# Side-chain changes in a minibinder against zebrafish N-alpha-acetyltransferase 50

The target was N-alpha-acetyltransferase 50 from Danio rerio.

Target sequence: MKGRIELGDVTPHNIKQLKRLNQVIFPVSYNDKFYKDVLEVGELAKLAYFNDIAVGAVCCRVDHSQNQKRLYIMTLGCLAPYRRLGIGTKMLNHVLNICEKDGTFDNIYLHVQISNESAIDFYQKFGFEIIETKKNYYKRIEPADAHVLQKSLRSPCAPPAGELQKAD

Starting binder sequence: QNIYLARGELIMLEIFMNQEKMSLDEFRSLVKRAKYYFKRAGEFALHRQKFLNFIKENDVSEEKIAILKSILNSQ

A model of the two together, with the target as the first chain:
């Protein structure tokens, strides 16, 4: 299947379409506050289009926890017919590029059901690692446990300006 | 297989986007077809819950709610 993949802004005029996509793609419900917040995160929320048809979406938020600035991926996915066409990669690269240009994020992270092997494999290919497994994270689906996948955005080998002692 | 899942999701999206404009017969037909495909994909329990979440969160007529629950709870 050939086609053009484009990311577009989330607006009050298309937020209902994003909600319908999320309702089909994900097994958990997101409340009205989620969609109000999505309208306020700018480039951290996008619709994904395949040949001008909205087929997926990404929604993120900034998280200031663990004494860190972190990007939290709340949702990232597309409809089953449009998987394996690079749409997920384009959405994830968009978010990673935002973090790179900003330069102040310590890491990016998300939760994935422990059974979701394809999602785990996808994120691991981008350098995400399982850093924790939370028991009973999901309330209405089985398995209820989630992995926390995290990608460090600070290279352990790259010298930050004027910070690391020279050990070797 | 993946083709059954793909077909089911497209029908589900059609229902979620357009159910207000559907007749009761059109709605019933599409729900039955989506159920068939999700059962063939081995994922009906998950997608059944998505339908139930949808009717809880949206303005769906009582007649369409009854049709949906009847189909989702049969066999």
């Amino acid at each position: 299947m050939k086609g053009r993949i484009e990311l577009g802004d989330v607006t009050p005029h298309n937020i209902k379409q994003l909600k319908r996509l999320n309702q089909v793609i994900f097994p958990v419900s997101y409340n009205d506050k989620f969609y109000k917040d999505v309208l306020e995160v700018g480039e951290l929320a996008k619709l994904a289009y395949f040949n001008d048809i909205a087929v997926g979406a990404v929604c993120c938020r900034v998280d200031h926890s663990q004494n860190q600035k972190r990007l939290y991926i709340m949702t990232l996915g597309c409809l089953a017919p449009y998987r394996r066409l690079g749409i997920g990669t384009k959405m994830l690269n968009h978010v990673l590029n935002i973090c790179e240009k900003d330069g102040t994020f310590d890491n990016i992270y998300l939760h994935v059901q422990i059974s979701n092997e394809s999602a785990i494999d996808f994120y691991q290919k981008f350098g995400f690692e399982i850093i924790e497994t939370k028991k009973n994270y999901y309330k209405r689906i089985e398995p209820a446990d989630a992995h926390v996948l995290q990608k460090s955005l600070r290279s352990p080998c790259a010298p930050p300006a004027g910070e690391l002692q020279k050990a070797d | 297989q993946n083709i059954y899942l793909a077909r089911g999701e497209l029908i589900m999206l059609e229902i979620f986007m357009n159910q207000e404009k559907m007749s009761l017969d059109e709605f019933r037909s599409l729900v039955k077809r989506a159920k068939y495909y999700f059962k063939r994909a081995g994922e009906f329990a998950l997608h059944r819950q998505k339908f139930l979440n949808f009717i809880k969160e949206n303005d769906v007529s009582e007649e369409k709610i009854a049709i949906l629950k009847s189909i989702l709870n049969s066999q």

All structures and binding outcomes described here were predicted computationally, and none was measured in an experiment.

## 1. Ala6Leu + Asn58Ser

In the starting design, Ala6 in helix 1 rested against target Pro81, and the binder's loop residue Asn58 hydrogen-bonded to target Arg20. With both replaced, predicted binding was much weaker, and the starting design remained the current lead. Leu6 still touched Pro81 and Ser58 still bonded to Arg20, so the contacts did not explain the loss or show which change caused it.

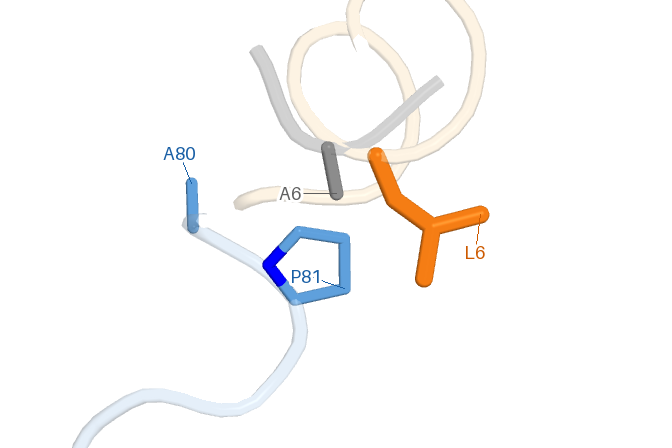
Ala6Leu is shown near target Ala80 and Pro81, with the old side chain in gray, the new one in orange and target residues in blue. Each close-up shows one of several predicted models, with close polar atoms joined by dashes; only those that persist from model to model count as bonds in the text.

## 2. Leu5Met

Binder Leu5, in helix 1, lay against target Ala80. Methionine here was predicted to be neutral and was not kept. It only grazed Ala80, and binder Lys50 lost its packing against target Phe26 and Pro27, which suggested that these contacts could loosen at little cost.

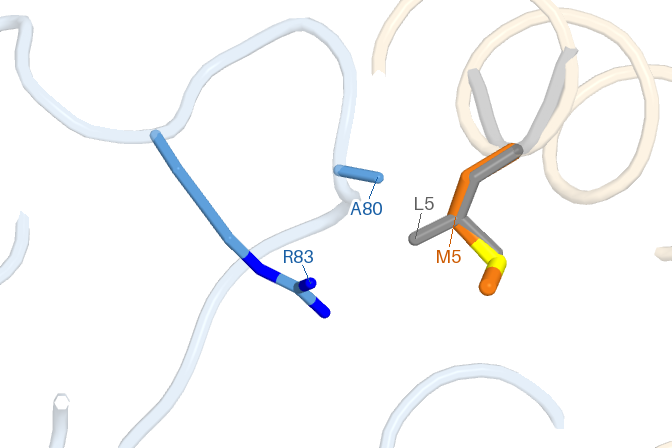
Leu5Met is shown with target Ala80 and Arg83.

## 3. Glu20Lys

This change reversed the charge of binder Glu20, a helix 1 residue with no persistent target contact. Computed binding stayed about level, and glutamate was retained. The new lysine sat near the similarly charged target Lys16, but any repulsion was apparently minor at this edge of the interface.

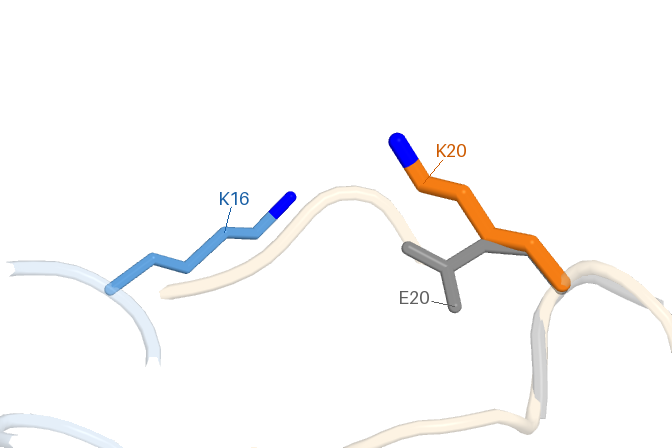
Glu20Lys is shown with target Lys16.

## 4. Met12Phe + Glu57Arg

Met12 in binder helix 1 contacted target Val24, while Glu57 in helix 3 hydrogen-bonded to target Gln23 and Ser29. The variant was expected to be a far weaker binder and was discarded. It could not be placed reliably on the target, leaving its contacts unknown. A rigid ring may have crowded Val24, or arginine may have been repelled by the basic target surface, but neither change was tested alone.

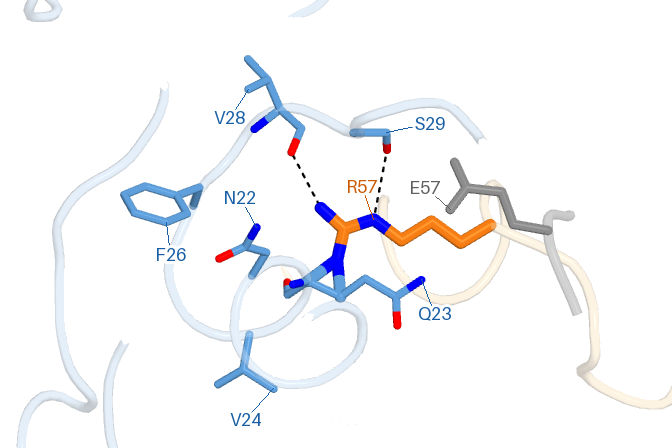
Glu57Arg is shown with target Asn22, Gln23, Val24, Phe26, Val28 and Ser29.

## 5. Phe16Glu + Phe54Asp

Phe16 in binder helix 1 covered target Gln23 and Val24, and its backbone hydrogen-bonded to target Arg20. Binder Phe54, in helix 3, leaned on the same arginine. The pair of changes was computed to be highly unfavorable and was dropped. No dependable binding arrangement emerged. Exchanging two aromatic rings for carboxylates probably removed packing surface and introduced charges that were costly to bury.

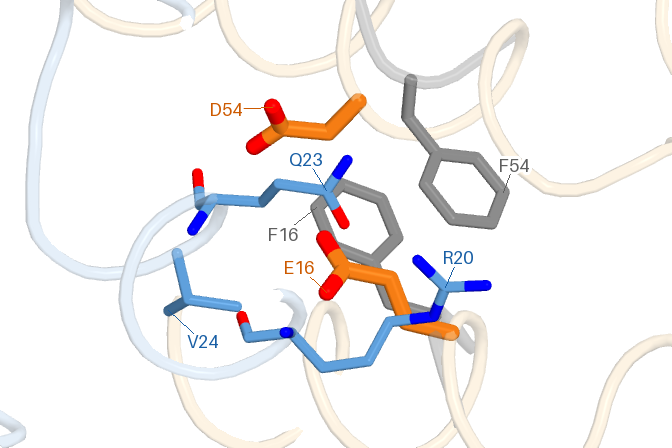
Phe16Glu + Phe54Asp is shown overlaid on the earlier design's pose, with target Arg20, Gln23 and Val24.

## 6. Ala45Pro

Ala45 in binder helix 3 made no lasting contact with the target. Computed binding went up with proline, and this variant became the current lead. Pro45 had no steady partner either, so contacts did not account for the gain. Proline restricts the backbone and may have helped to set the position of the helix.

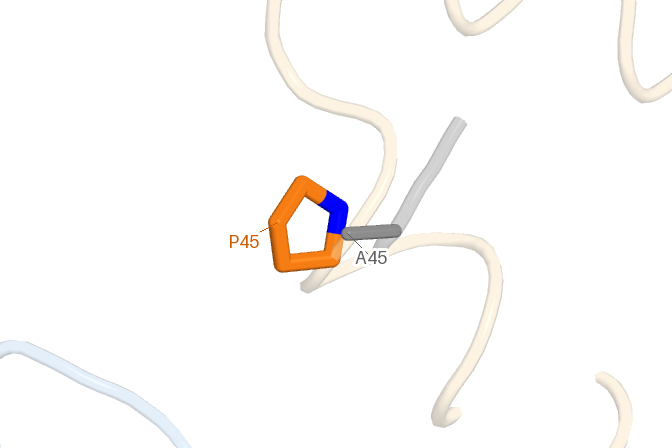
Ala45Pro is shown with no target residue near enough to be drawn.

## 7. Ala6Glu + Asn58Glu

Glutamates replaced binder Ala6, which touched target Pro81, and binder Asn58, which hydrogen-bonded to target Arg20. Predicted binding was stronger, and both changes joined Pro45 in the current lead.

Glu6 reached target Ala80 as well as Pro81. Glu58 formed salt bridges with target Lys19 and Arg20, lay along that arginine and hydrogen-bonded to target Gln23. Pairing a carboxylate with neighboring positive charges was a plausible source of the gain, although this variant did not separate the two changes.

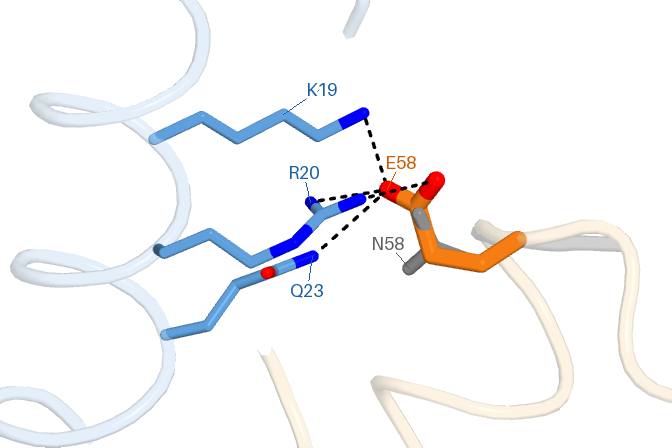
Asn58Glu is shown with target Lys19, Arg20 and Gln23.

## 8. Lys50Met + Asn53Trp

In binder helix 3, Lys50 hydrogen-bonded to the backbone of target Val24 and Ile25 and touched Val24, Phe26 and Pro27. Binder Asn53 bonded to the backbone of target Pro27 and contacted Ser29. Together the changes were predicted to be neutral, and neither was adopted.

Met50 stayed against target Val24 and Pro27, while Trp53 spread over target Pro27, Val28, Ser29, Arg140 and Ile141. Binder Leu13 also reached target Leu79. The added packing may have offset the lost hydrogen bonds.

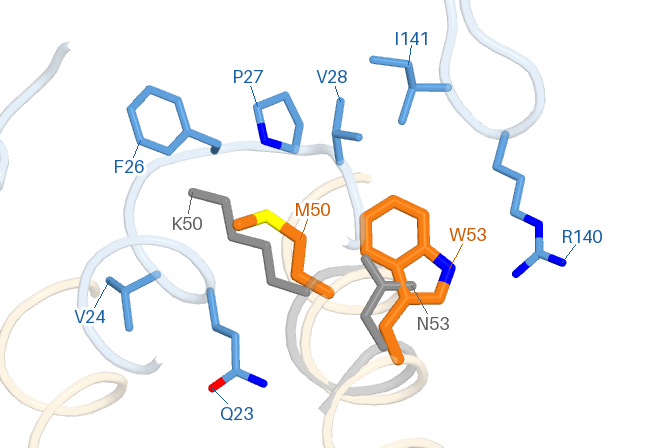
Lys50Met + Asn53Trp is shown with target Gln23, Val24, Phe26, Pro27, Val28, Arg140 and Ile141.

## 9. Glu58Gln

The binder's loop residue Glu58 paired with target Lys19 and Arg20 and hydrogen-bonded to target Gln23. With glutamine in its place, computed binding went down sharply, so glutamate stayed. Gln58 touched and hydrogen-bonded to Arg20 but lacked the salt bridges and the bond to Gln23. Because the two side chains are nearly the same size, the result pointed to the importance of the negative charge.

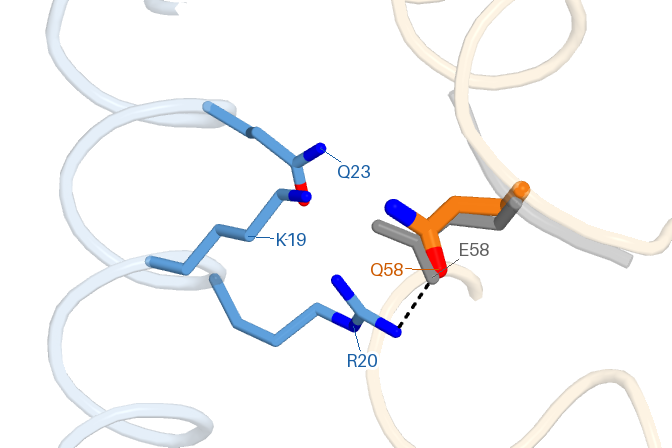
Glu58Gln is shown with target Lys19, Arg20 and Gln23.

## 10. Leu13Tyr + Glu57Asp

Leu13 in binder helix 1 sat against target Arg20 and Val24, and binder Glu57 hydrogen-bonded to target Gln23 and Ser29. This variant was expected to bind about as well as the current lead and was set aside. Tyr13 added contacts with target Leu21 and Leu79, whereas the shorter Asp57 kept only the bond to Ser29. Either both changes were tolerated or their effects cancelled.

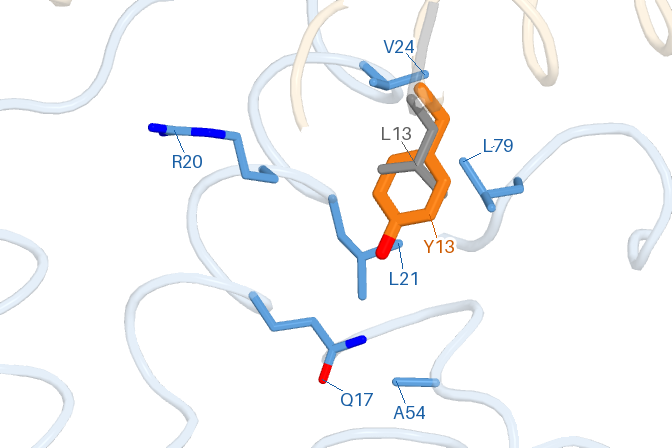
Leu13Tyr is shown with target residues including Arg20, Leu21, Val24 and Leu79.

## 11. Glu9Arg

Glu9 in binder helix 1 formed a salt bridge with target Arg83, hydrogen-bonded to the backbone of target Ala80, and touched both Ala80 and Val24. Reversing its charge was predicted to be strongly deleterious, and the change was rejected.

Arg9 contacted target Val24 and bonded to its backbone, but brought a positive charge close to Arg83. The binder shifted, gaining some contacts while losing those of its Leu5 with target Ala80 and its Glu6 with target Pro81, along with the bond from its Phe16 backbone to target Arg20. Repulsion in place of a salt bridge probably dislodged this end of helix 1.

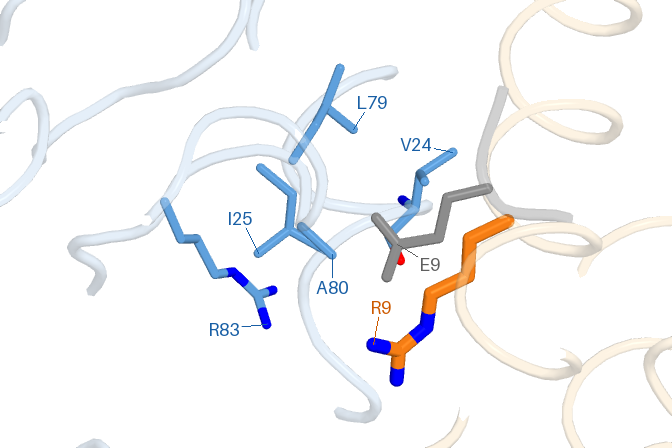
Glu9Arg is shown with target Val24, Ile25, Leu79, Ala80 and Arg83.

## 12. Leu13Val + Glu58Thr

Shorter, beta-branched residues replaced binder Leu13, which touched target Arg20 and Val24, and binder Glu58, which engaged target Lys19, Arg20 and Gln23. Predicted binding was far weaker, leaving the current lead unchanged.

Val13 contacted target Val24 and Leu79, while Thr58 scarcely reached Arg20 and Gln23. Elsewhere in the binder, Phe16 and Met17 gained packing, but Lys50 lost its hold on target Ile25, Phe26 and Pro27. Given the result for Glu58Gln, the missing salt bridges were a likely cause, though valine may have contributed.

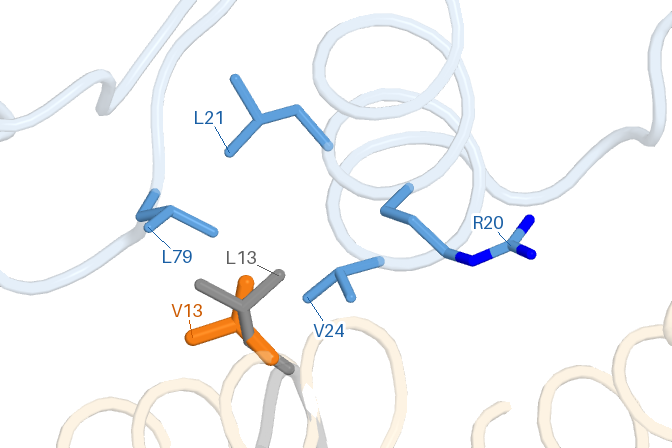
Leu13Val is shown with target Arg20, Leu21, Val24 and Leu79.

## 13. Glu57Ile

Binder Glu57, the hydrogen-bond partner of target Gln23 and Ser29, was exchanged for a nonpolar residue. Computed binding hardly moved, and the change was not carried forward. Ile57 only brushed target Lys19, Gln23, Ser29 and Tyr30. The glutamate's hydrogen bonds thus seemed to add little, perhaps because water could satisfy the same groups.

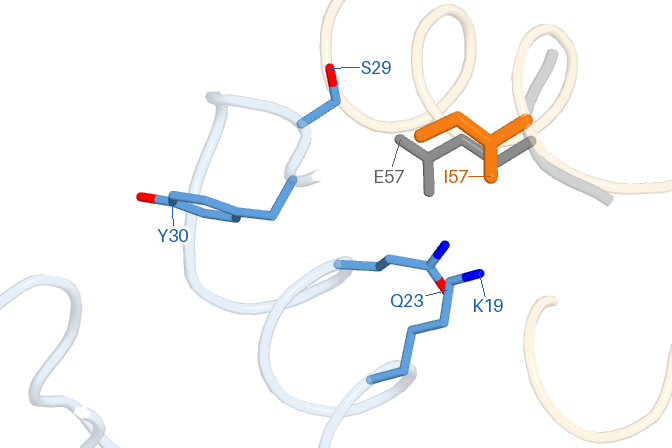
Glu57Ile is shown with target Lys19, Gln23, Ser29 and Tyr30.

## 14. Phe54Ala

In helix 3 of the current lead, Phe54 lay against target Arg20 and Gln23. Removing its ring was computed to be very unfavorable, and phenylalanine was kept. Ala54 made only a glancing contact with Gln23, and binder Lys50 and Asn53 both lost interactions with target Pro27. The ring probably filled space at the interface and helped to seat the rest of the helix.

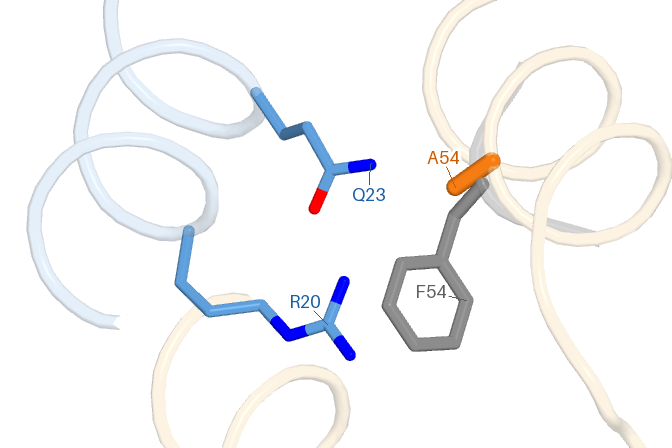
Phe54Ala is shown with target Arg20 and Gln23.

## 15. Glu6Ser + Phe54Tyr

Binder Glu6 contacted target Ala80 and Pro81, and binder Phe54 contacted target Arg20 and Gln23. Predicted binding was about the same after both changes, so the current lead stood. Ser6 touched only Pro81 and Tyr54 only Gln23. Unless opposing effects were hidden in the pair, position 6 did not require an acid, and either aromatic ring could serve at position 54, even without touching Arg20.

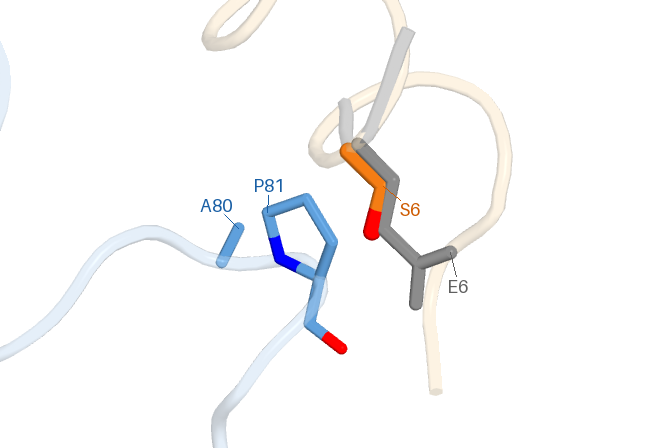
Glu6Ser is shown with target Ala80 and Pro81.

## 16. Glu58Asn

This change restored the starting residue in place of binder Glu58, the partner of target Lys19, Arg20 and Gln23. The result was expected to be a much weaker binder and was not retained. Asn58 offered only a hydrogen bond to Arg20. Like glutamine, it apparently could not make up for the salt bridges, which supported a role for Glu58 in the gain predicted for variant 7.

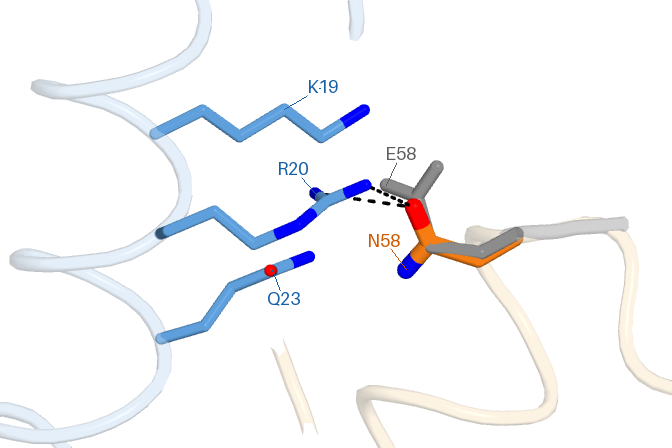
Glu58Asn is shown with target Lys19, Arg20 and Gln23.

## 17. Met17Glu + Lys56Glu

Met17 in binder helix 1 rested on target Arg20, and Lys56 in helix 3 lay near the like charge of target Arg140. The changes were predicted to be beneficial, and both entered the current lead.

Glu17 stayed against Arg20, and Glu56 formed a salt bridge with Arg140. Binder Phe54 and Glu58 no longer packed against Arg20, and binder Lys50 lost its bond to the backbone of target Ile25. Better charge matching probably outweighed these losses, although the share of each change was unresolved.

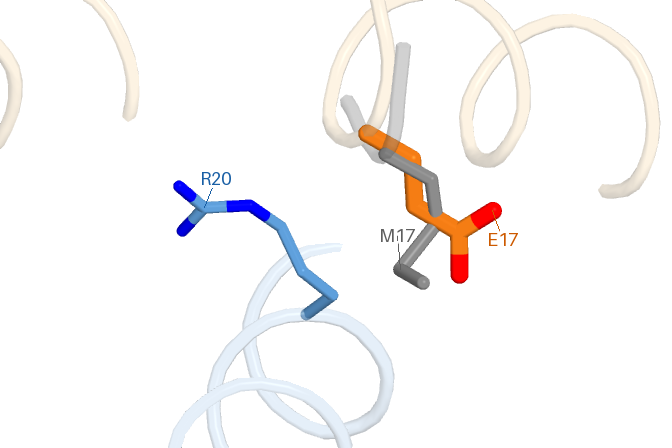
Met17Glu is shown with target Arg20.

## Final design and predicted preferences of the target

Variant 17 was the best design overall. It carried Ala6Glu + Met17Glu + Ala45Pro + Lys56Glu + Asn58Glu, had a confidently modelled interface and was expected to be a far stronger binder than the starting design.

Final binder sequence: QNIYLERGELIMLEIFENQEKMSLDEFRSLVKRAKYYFKRAGEFPLHRQKFLNFIEEEDVSEEKIAILKSILNSQ

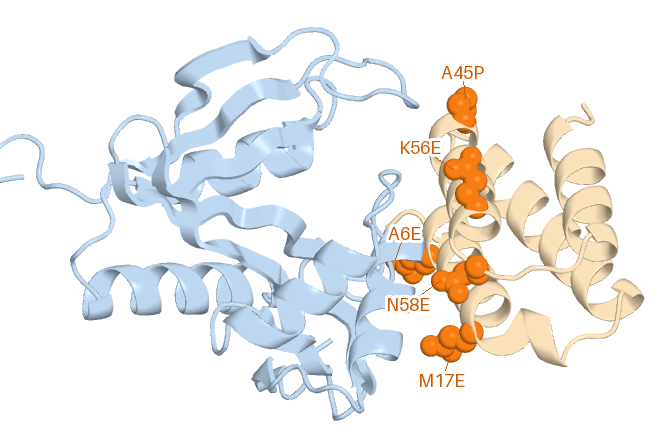
The final complex is shown with the target in pale blue, the binder in pale orange and the side chains that differ from the start as orange spheres.

The predictions favored acidic binder residues facing the target's basic ones. Single changes gave the clearest support for Glu58, opposite target Lys19 and Arg20, and for Glu9, opposite target Arg83. Binder Glu17 and Glu56, beside target Arg20 and Arg140 respectively, were favored as a pair.

The predictions also favored an aromatic ring at binder position 54, against target Gln23, and proline at position 45, which had no steady target contact. Binder Met12, Leu13 and Phe16 supplied nonpolar cover for target Val24, although none was tested alone. Binder positions 5, 20 and 57 were more permissive, and broader packing from positions 13 and 53 brought no net gain in the combinations tried.

The changes to avoid, by these predictions, were a neutral residue at binder position 58, arginine at 9 and loss of the ring at 54. The combinations Ala6Leu + Asn58Ser, Met12Phe + Glu57Arg and Phe16Glu + Phe54Asp were also disfavored, the last suggesting that negative charge should not come at the expense of aromatic packing, even against this basic surface.